The starting design was a 69-residue helical minibinder, modelled with its first and third helices against a HAD hydrolase-like protein from Bacillaceae.

Target: MKAAMIFDLDGTLFQTHRILEGALHDAFEYLKDEGIWTGEVPVFSYREIMAGSFASMWAHLLPDDKVIQNKVNERFQAKLLQNALNGKGDLFSHAEELLSYLADRGSLIIVISNGSTHYIQTIVEHYSLDRWISSIYSLQDMETNNKGDAIRRVKEDHDLTHGVVIGDSIQDFQGAEENHFLSFGCAFGFSEEQELLEADIVVEDLMGIKTYLEKVK

Starting binder: MKTPEELIEMFRKRFSPDPELSEKIAEKAEEELKKSGGEEGAYYEIKLIILRLVADVLFSEEQRRKENQ

Co-folded model of the target and the binder:
Amino acid sequence: MKAAMIFDLDGTLFQTHRILEGALHDAFEYLKDEGIWTGEVPVFSYREIMAGSFASMWAHLLPDDKVIQNKVNERFQAKLLQNALNGKGDLFSHAEELLSYLADRGSLIIVISNGSTHYIQTIVEHYSLDRWISSIYSLQDMETNNKGDAIRRVKEDHDLTHGVVIGDSIQDFQGAEENHFLSFGCAFGFSEEQELLEADIVVEDLMGIKTYLEKVK
Amino acid sequence: MKTPEELIEMFRKRFSPDPELSEKIAEKAEEELKKSGGEEGAYYEIKLIILRLVADVLFSEEQRRKENQ
């Protein structure tokens, strides 16, 4: 039998909201320079941004012009990476301690994210999380918007019979259930309280996961 | 509110791809429901039992390595 700990990145391990604001302002300044946008930069909730893909955000906000939508999305994603590499992001509290604890006990650790593989790798490498993370999976590179599809691919690739999914959104919790896995819901992430009702176990910080694992040892 | 039988069946379905684990979960869930009389506290304890059984698999490779020494 084989099992893994499967983590979402944004809103679970990484405080993505810290790098978003500057990248959004840069993207809208670009759009102003191109004559596409006028007025103030919109105020976004982090939940609205993180609920879908960045590409769908631009398609919703901008004229139906794929060329400009793709250009601004490329610029926006490059700025996000620049902000992360310039140290403007941060991990959630206890992320390194939890990952170290799991790895020391021989757990397979997987990351699944809505971001591109390049985005995920950049964050993981910047914080040296690759010390503990075995594999990363990008929904964007898999061309799916369903976390359950990505979890199923992890299950198949690693011959998993069991798993634990850690995330902050209903996609994580439903994806876990679809694959017969247990879920932890991160109350400190970007999701609404109603979404957390779908999680099997809710934690107030990442240390809570270690606490539960020690409790049942 | 679910009956004890409905809860046990829900967990059987959740872990049905592993019949031995599914049966162990159902047995332990039944034991806990008898102790707790089907109260909300039993739901919490059943989730901890499930976590324990998954954690046993999650870390079992370490035990196999020790046995092969």

All structures and binding effects described here were computed, and none was measured.

Helix 3 supplied most of the nonpolar contact. Its Tyr44, Leu48, Leu51 and Arg52 lay along the target's last helix, around Tyr212 and Val216, while its Val57 and Leu58 reached the target's N-terminal segment. From helix 1, Arg14 formed a salt bridge with target Asp200, and Asp18 in the next loop hydrogen-bonded to target His162. Each mutant was built on the best design so far, the baseline, and compared with it.

Arg52Val shortened a binder side chain that rested on target Val216. With this substitution, the complex was predicted to form far less readily. No reliable pose emerged. The long arginine stem may have covered Val216 in a way that valine, which is also a poorer helix former, could not.

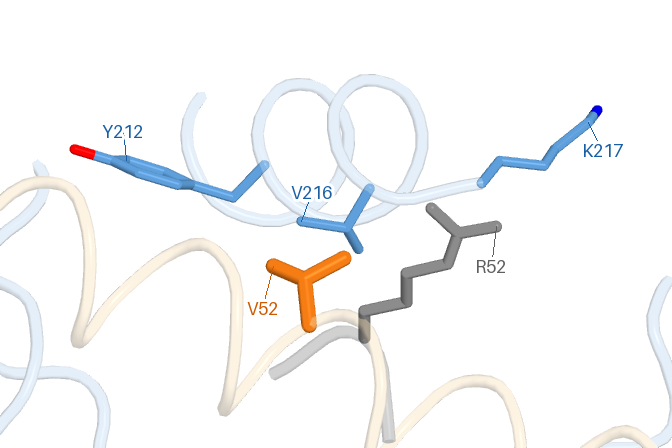
Arg52Val, with the old side chain in gray, the new one in orange, and target Tyr212, Val216 and Lys217 in blue. Here and below, any dashes link polar atoms that lie close in one sampled model; some don't hold up in repeat predictions, and the text doesn't count them.

Tyr44Phe removed the hydroxyl from a binder residue that lay against target Tyr212 and hydrogen-bonded to Lys215. Following this substitution, the complex showed improved predicted binding, and the mutant became the baseline. The ring still met Tyr212, and binder Lys47 gained a salt bridge with target Asp200. The ring's packing apparently mattered more than the hydrogen bond.

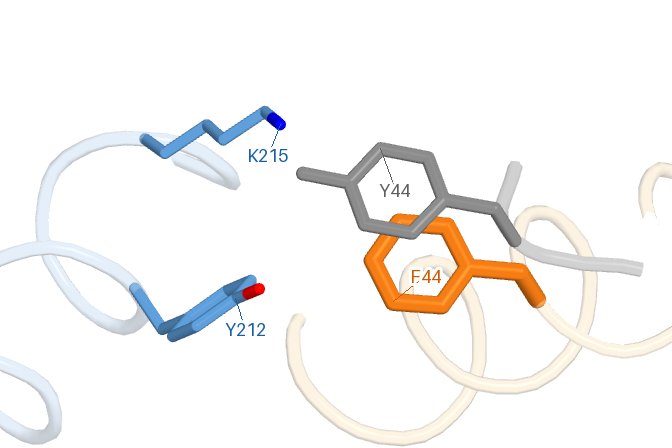
Tyr44Phe beside target Tyr212 and Lys215.

Leu58Arg put a charge where the binder touched target Ala3, Ala4, Met5 and Ser107. The computed call was that binding went sharply down. The mutant could not be placed with confidence, plausibly because this largely nonpolar site could not accommodate a long, charged side chain.

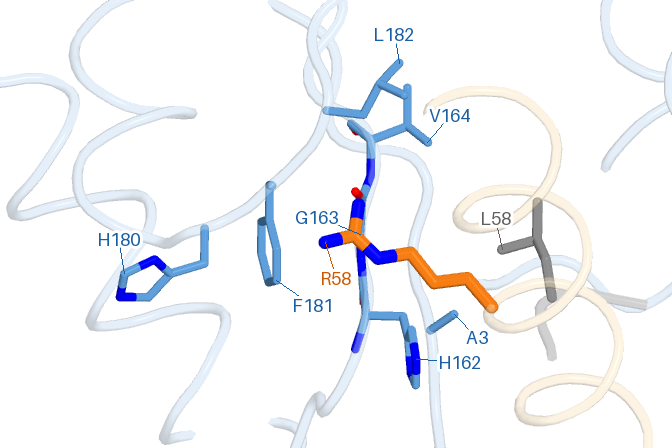
Leu58Arg, overlaid on the baseline pose, near target Ala3, His162 and Val164.

Arg14Gln replaced the binder arginine that paired with target Asp200, leaned on Glu177 and hydrogen-bonded to His180 and the Phe181 backbone. The variant was expected to bind worse. Glutamine bonded to target His162 and His180 instead, and binder Lys2 took up Asp200, which seemingly did not make up for the arginine's network.

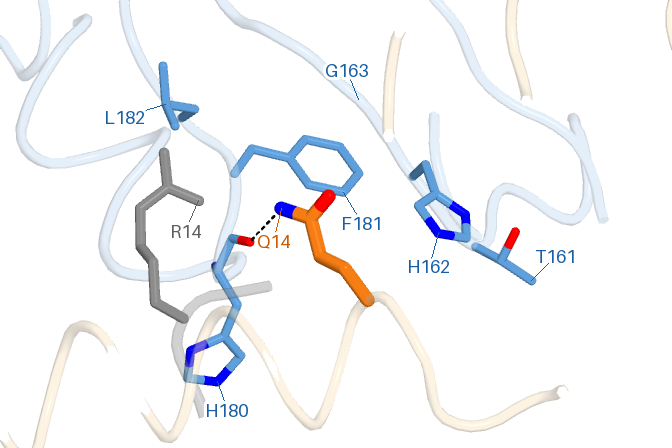
Arg14Gln, with the old binder overlaid on the new pose, near target His162, His180 and Phe181.

Val57Thr added a hydroxyl where the binder met target Met1, Lys2, Ala3 and His162. The substitution greatly reduced predicted affinity. Threonine kept only Met1 and His162, and binder Ile50 and Val54 lost their contacts. Since threonine and valine are similar in shape, polarity was the likely cause.

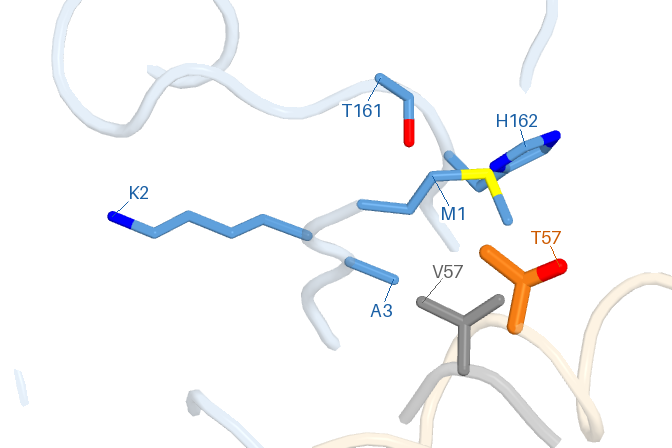
Val57Thr among target Met1, Lys2, Ala3 and His162.

Leu58Thr placed a small polar residue at the binder position facing target Ala3, Ala4, Met5 and Ser107. Due to this change, the modelled interaction was severely undermined. No dependable pose was found, and threonine was probably too short and too polar to fill the leucine's site.

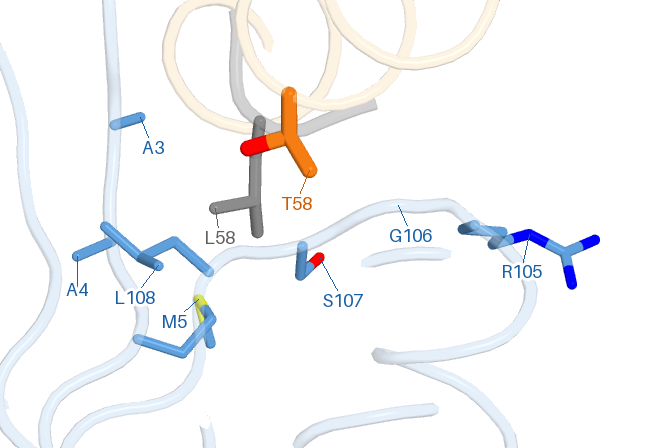
Leu58Thr with target Ala3, Ala4, Met5 and Ser107.

Lys28Glu and Val57Phe came together. Binder Lys28, on helix 2, had no lasting target contact, while Val57 touched the target's first three residues and His162. With both changes, the complex was predicted to form more readily, and both entered the baseline. Glu28 stayed off the interface, Phe57 lay against target Met1 and His162, and binder Phe11 gained target Leu182 and Asp200. A larger nonpolar face at 57 may have helped, but neither substitution was tested alone.

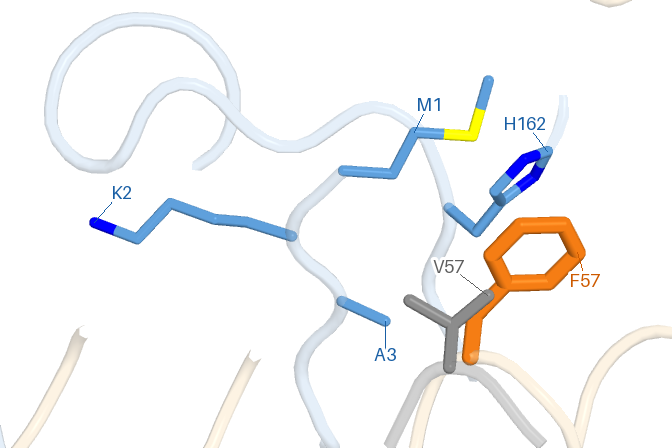
Val57Phe beside target Met1, Lys2, Ala3 and His162.

Leu51Gly and Phe59Leu trimmed two binder side chains. Leu51 sat among target Leu182, Phe184, Ile201, Tyr212, Leu213 and Val216, and Phe59 touched target Leu102, Arg105 and Leu213. Following the pair, the complex showed badly impaired predicted binding. There was no trustworthy pose. Glycine likely emptied a hydrophobic pocket and loosened helix 3, though the share due to Phe59Leu was unknown.

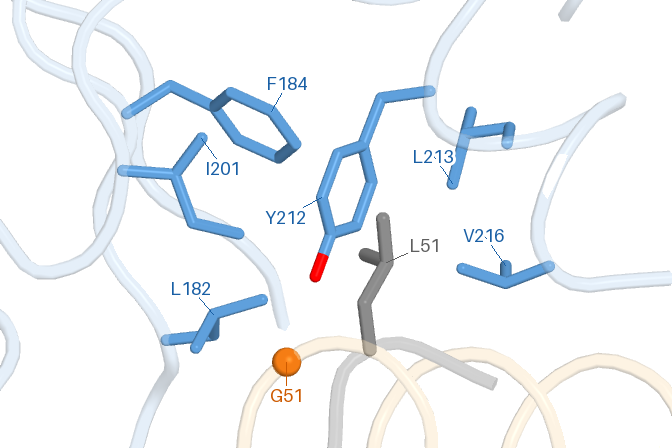
Leu51Gly amid target Leu182, Phe184, Ile201, Tyr212, Leu213 and Val216.

Phe44Ile and Leu51Tyr changed the binder's ring on target Tyr212 and its leucine in that same pocket. The prediction was that binding fell steeply. Ile44 made no stable contact, and Tyr51 only grazed Tyr212. The pocket may have been too tight or too nonpolar for tyrosine, although losing the ring at 44 could also have contributed.

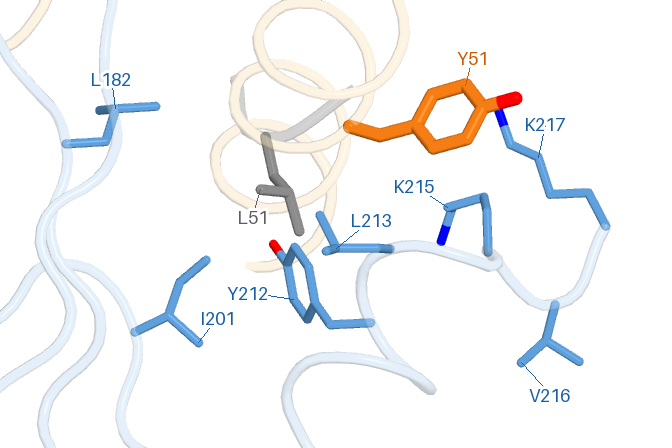
Leu51Tyr with target Leu182, Ile201, Tyr212 and Val216.

Leu58Met exchanged the binder leucine on target Ala3, Ala4, Met5 and Val164 for an unbranched side chain. This variant was predicted to bind worse. Methionine touched the same residues, so the contacts did not explain the loss. Its greater flexibility may have carried a cost.

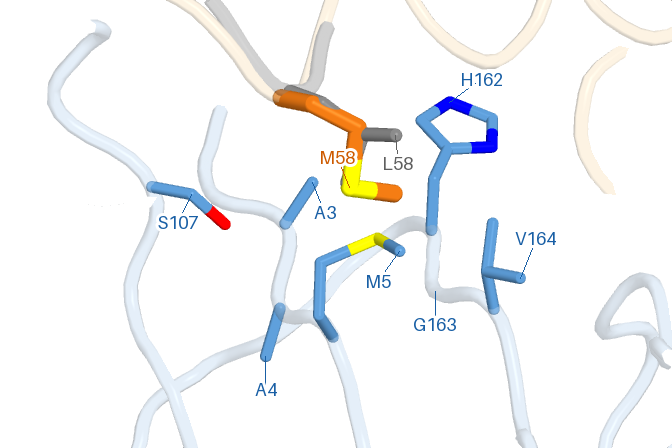
Leu58Met against target Ala3, Ala4, Met5 and Val164.

Ala55Trp enlarged a small helix 3 residue touching the target's terminal Lys217. The substitution strongly reduced computed affinity. Tryptophan still met Lys217, but binder Leu58 lost target Ala3 and Ala4, suggesting that the added bulk pushed the end of the helix out of place.

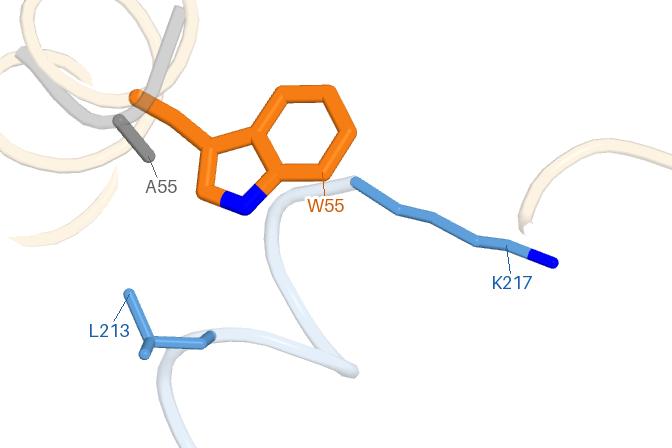
Ala55Trp near target Leu213 and Lys217.

Ala55Ile put a branched side chain at the same binder position beside target Lys217. As a result, the predicted interaction was greatly weakened. Isoleucine touched target Leu213 instead, a change too small to explain the result. Together with the tryptophan, it suggested that there was little room here.

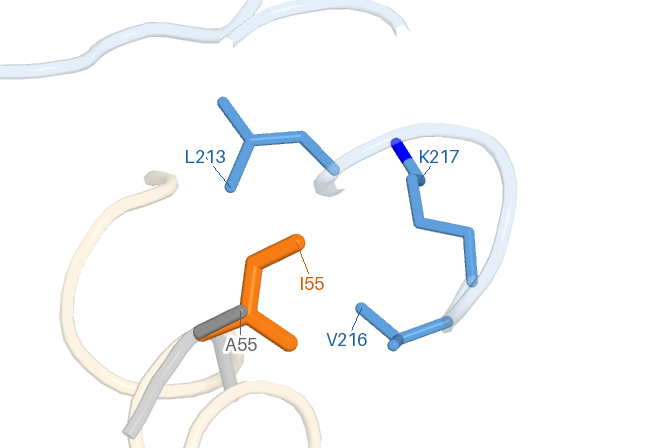
Ala55Ile near target Leu213, Val216 and Lys217.

Leu48Gln introduced an amide where the binder covered target Tyr212, Lys215 and Val216. With it, the complex was expected to form less readily. Glutamine retained only Tyr212, and a new salt bridge from binder Glu67 to target Arg105 did not compensate. This patch probably preferred a nonpolar partner.

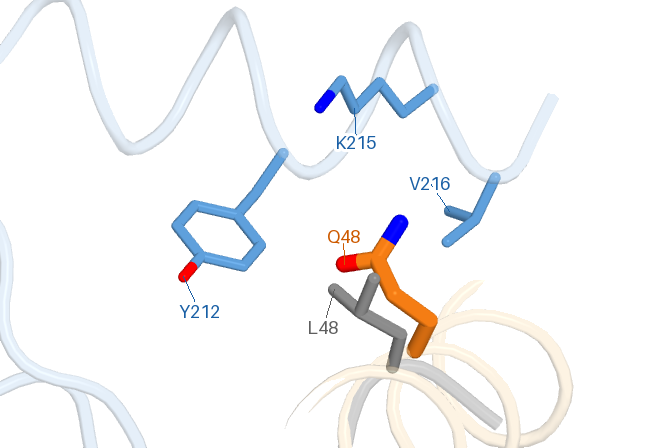
Leu48Gln facing target Tyr212, Lys215 and Val216.

Phe11Leu and Leu48Tyr altered the binder's ring on target Leu182 and Asp200 and its leucine on target Tyr212, Lys215 and Val216. Following these substitutions, modelled binding was heavily impaired. Leu11 lost steady contact, Tyr48 kept Tyr212 and Val216, and binder Asp18 and Phe44 lost their partners. Too little reach at 11, crowding at 48, or both could have been responsible.

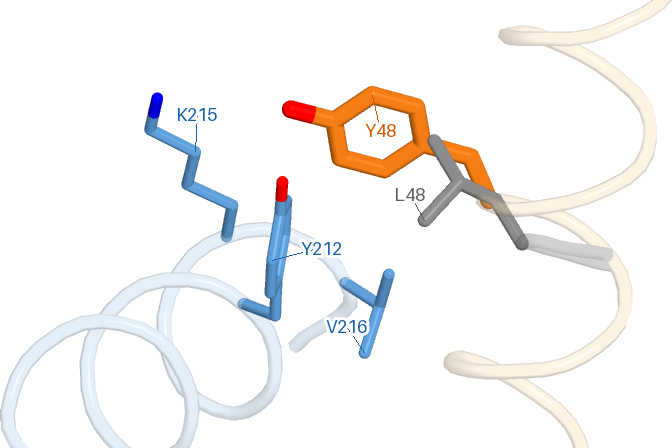
Leu48Tyr facing target Tyr212, Lys215 and Val216.

Ile50Val removed one carbon from a binder residue that just brushed target Leu182. The computed call was that binding went up, and this mutant became the baseline. Valine touched Leu182 just as lightly, while binder Lys47 gained target Ile201. Helix 3 may have settled more comfortably, though the contacts offered little explanation.

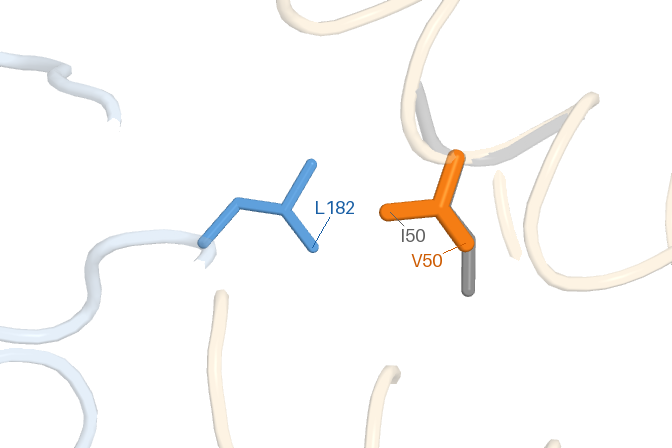
Ile50Val next to target Leu182.

Arg14Lys and Asp18Gly changed the binder arginine engaging target Glu177, His180, Phe181 and Asp200, and the aspartate bonded to target His162. The variant was predicted to bind far worse. Lysine kept the salt bridge and the backbone bond to His180 but lost Glu177 and Phe181, and Gly18 had no stable partner. Keeping the charge at 14 seemed insufficient, although a looser loop could also have explained the drop.

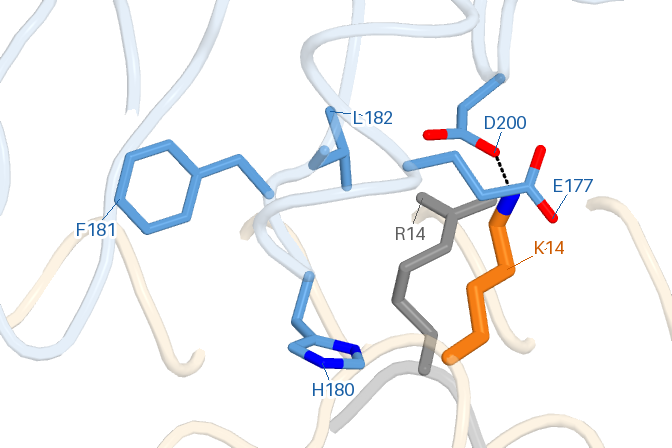
Arg14Lys among target Glu177, His180, Phe181 and Asp200.

Arg14Val and Phe57His replaced the same binder arginine and the ring lying on target Met1 and His162. The substitutions markedly reduced predicted affinity. The binder shifted, leaving Val14 with only target His180 and His57 with only target Met1. The lost polar network and the added polarity at 57 were both plausible causes.

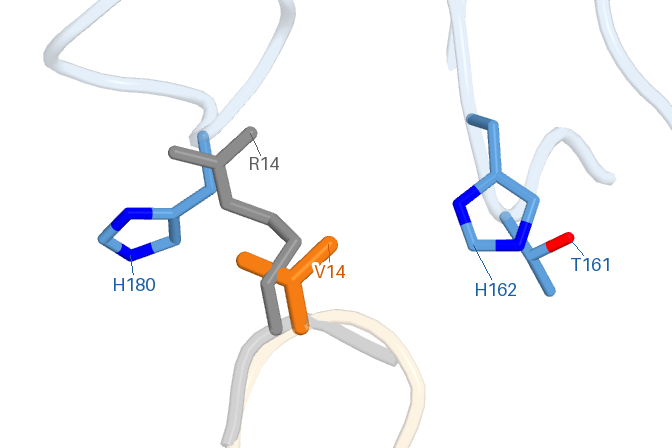
Arg14Val, with the old binder overlaid on the new pose, near target Thr161, His162 and His180.

Met10Phe and Leu48Ile changed a binder methionine that skimmed target Asp200 and the leucine on target Tyr212, Lys215 and Val216. The modelled interaction was essentially undisturbed, and the baseline was kept. Phe10 reached target Glu177, while Ile48 held only Tyr212. Glutamine had lost the same contacts and fared worse, so either staying nonpolar at 48 was enough or Phe10 offset a loss.

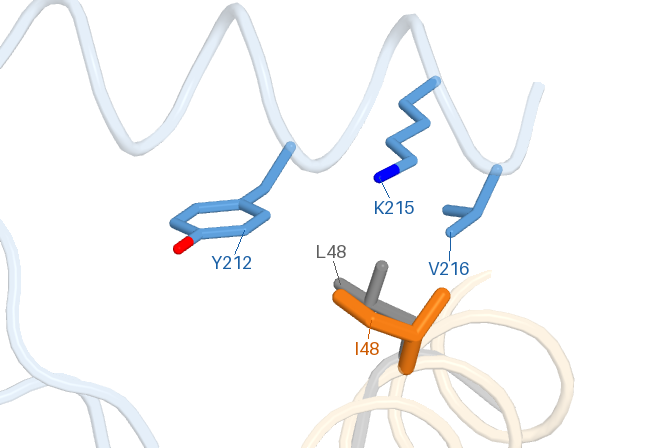
Leu48Ile facing target Tyr212, Lys215 and Val216.

The best design overall carried Lys28Glu, Tyr44Phe, Ile50Val and Val57Phe. It was predicted to bind far better than the starting design, with a confidently modelled interface.

Final binder: MKTPEELIEMFRKRFSPDPELSEKIAEEAEEELKKSGGEEGAYFEIKLIVLRLVADFLFSEEQRRKENQ

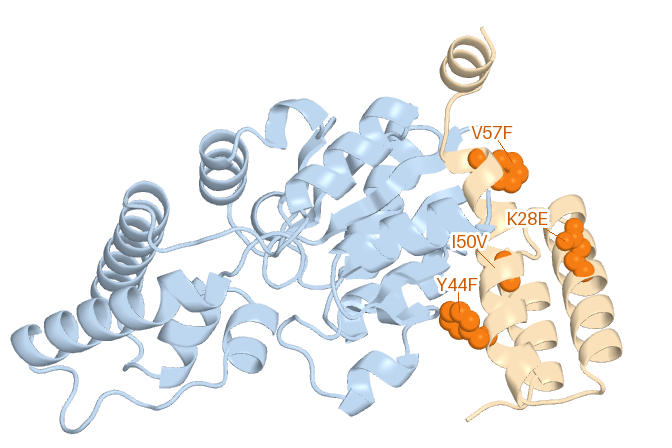
The final complex, with the target in pale blue, the binder in pale orange and the substituted side chains as orange spheres.

The predictions favored a closely fitted nonpolar face on binder helix 3, with Leu51 in the pocket around target Phe184 and Leu213, and Leu58 on the target's first strand, where even methionine fell short. Around these, they favored phenylalanine at binder position 44, an aliphatic residue at 48, valine at 50, arginine at 52, a small residue at 55 and a nonpolar one at 57. At the polar edge they favored binder Arg14 on target Asp200, His180 and Phe181. Binder Phe11, Asp18 and Phe59 also contributed contacts, but were changed only alongside other positions. The changes to avoid, by these predictions, were polar residues at binder positions 48, 57 and 58, bulk at 55, shortening Arg14 or Arg52, and probably any large change of size at 51.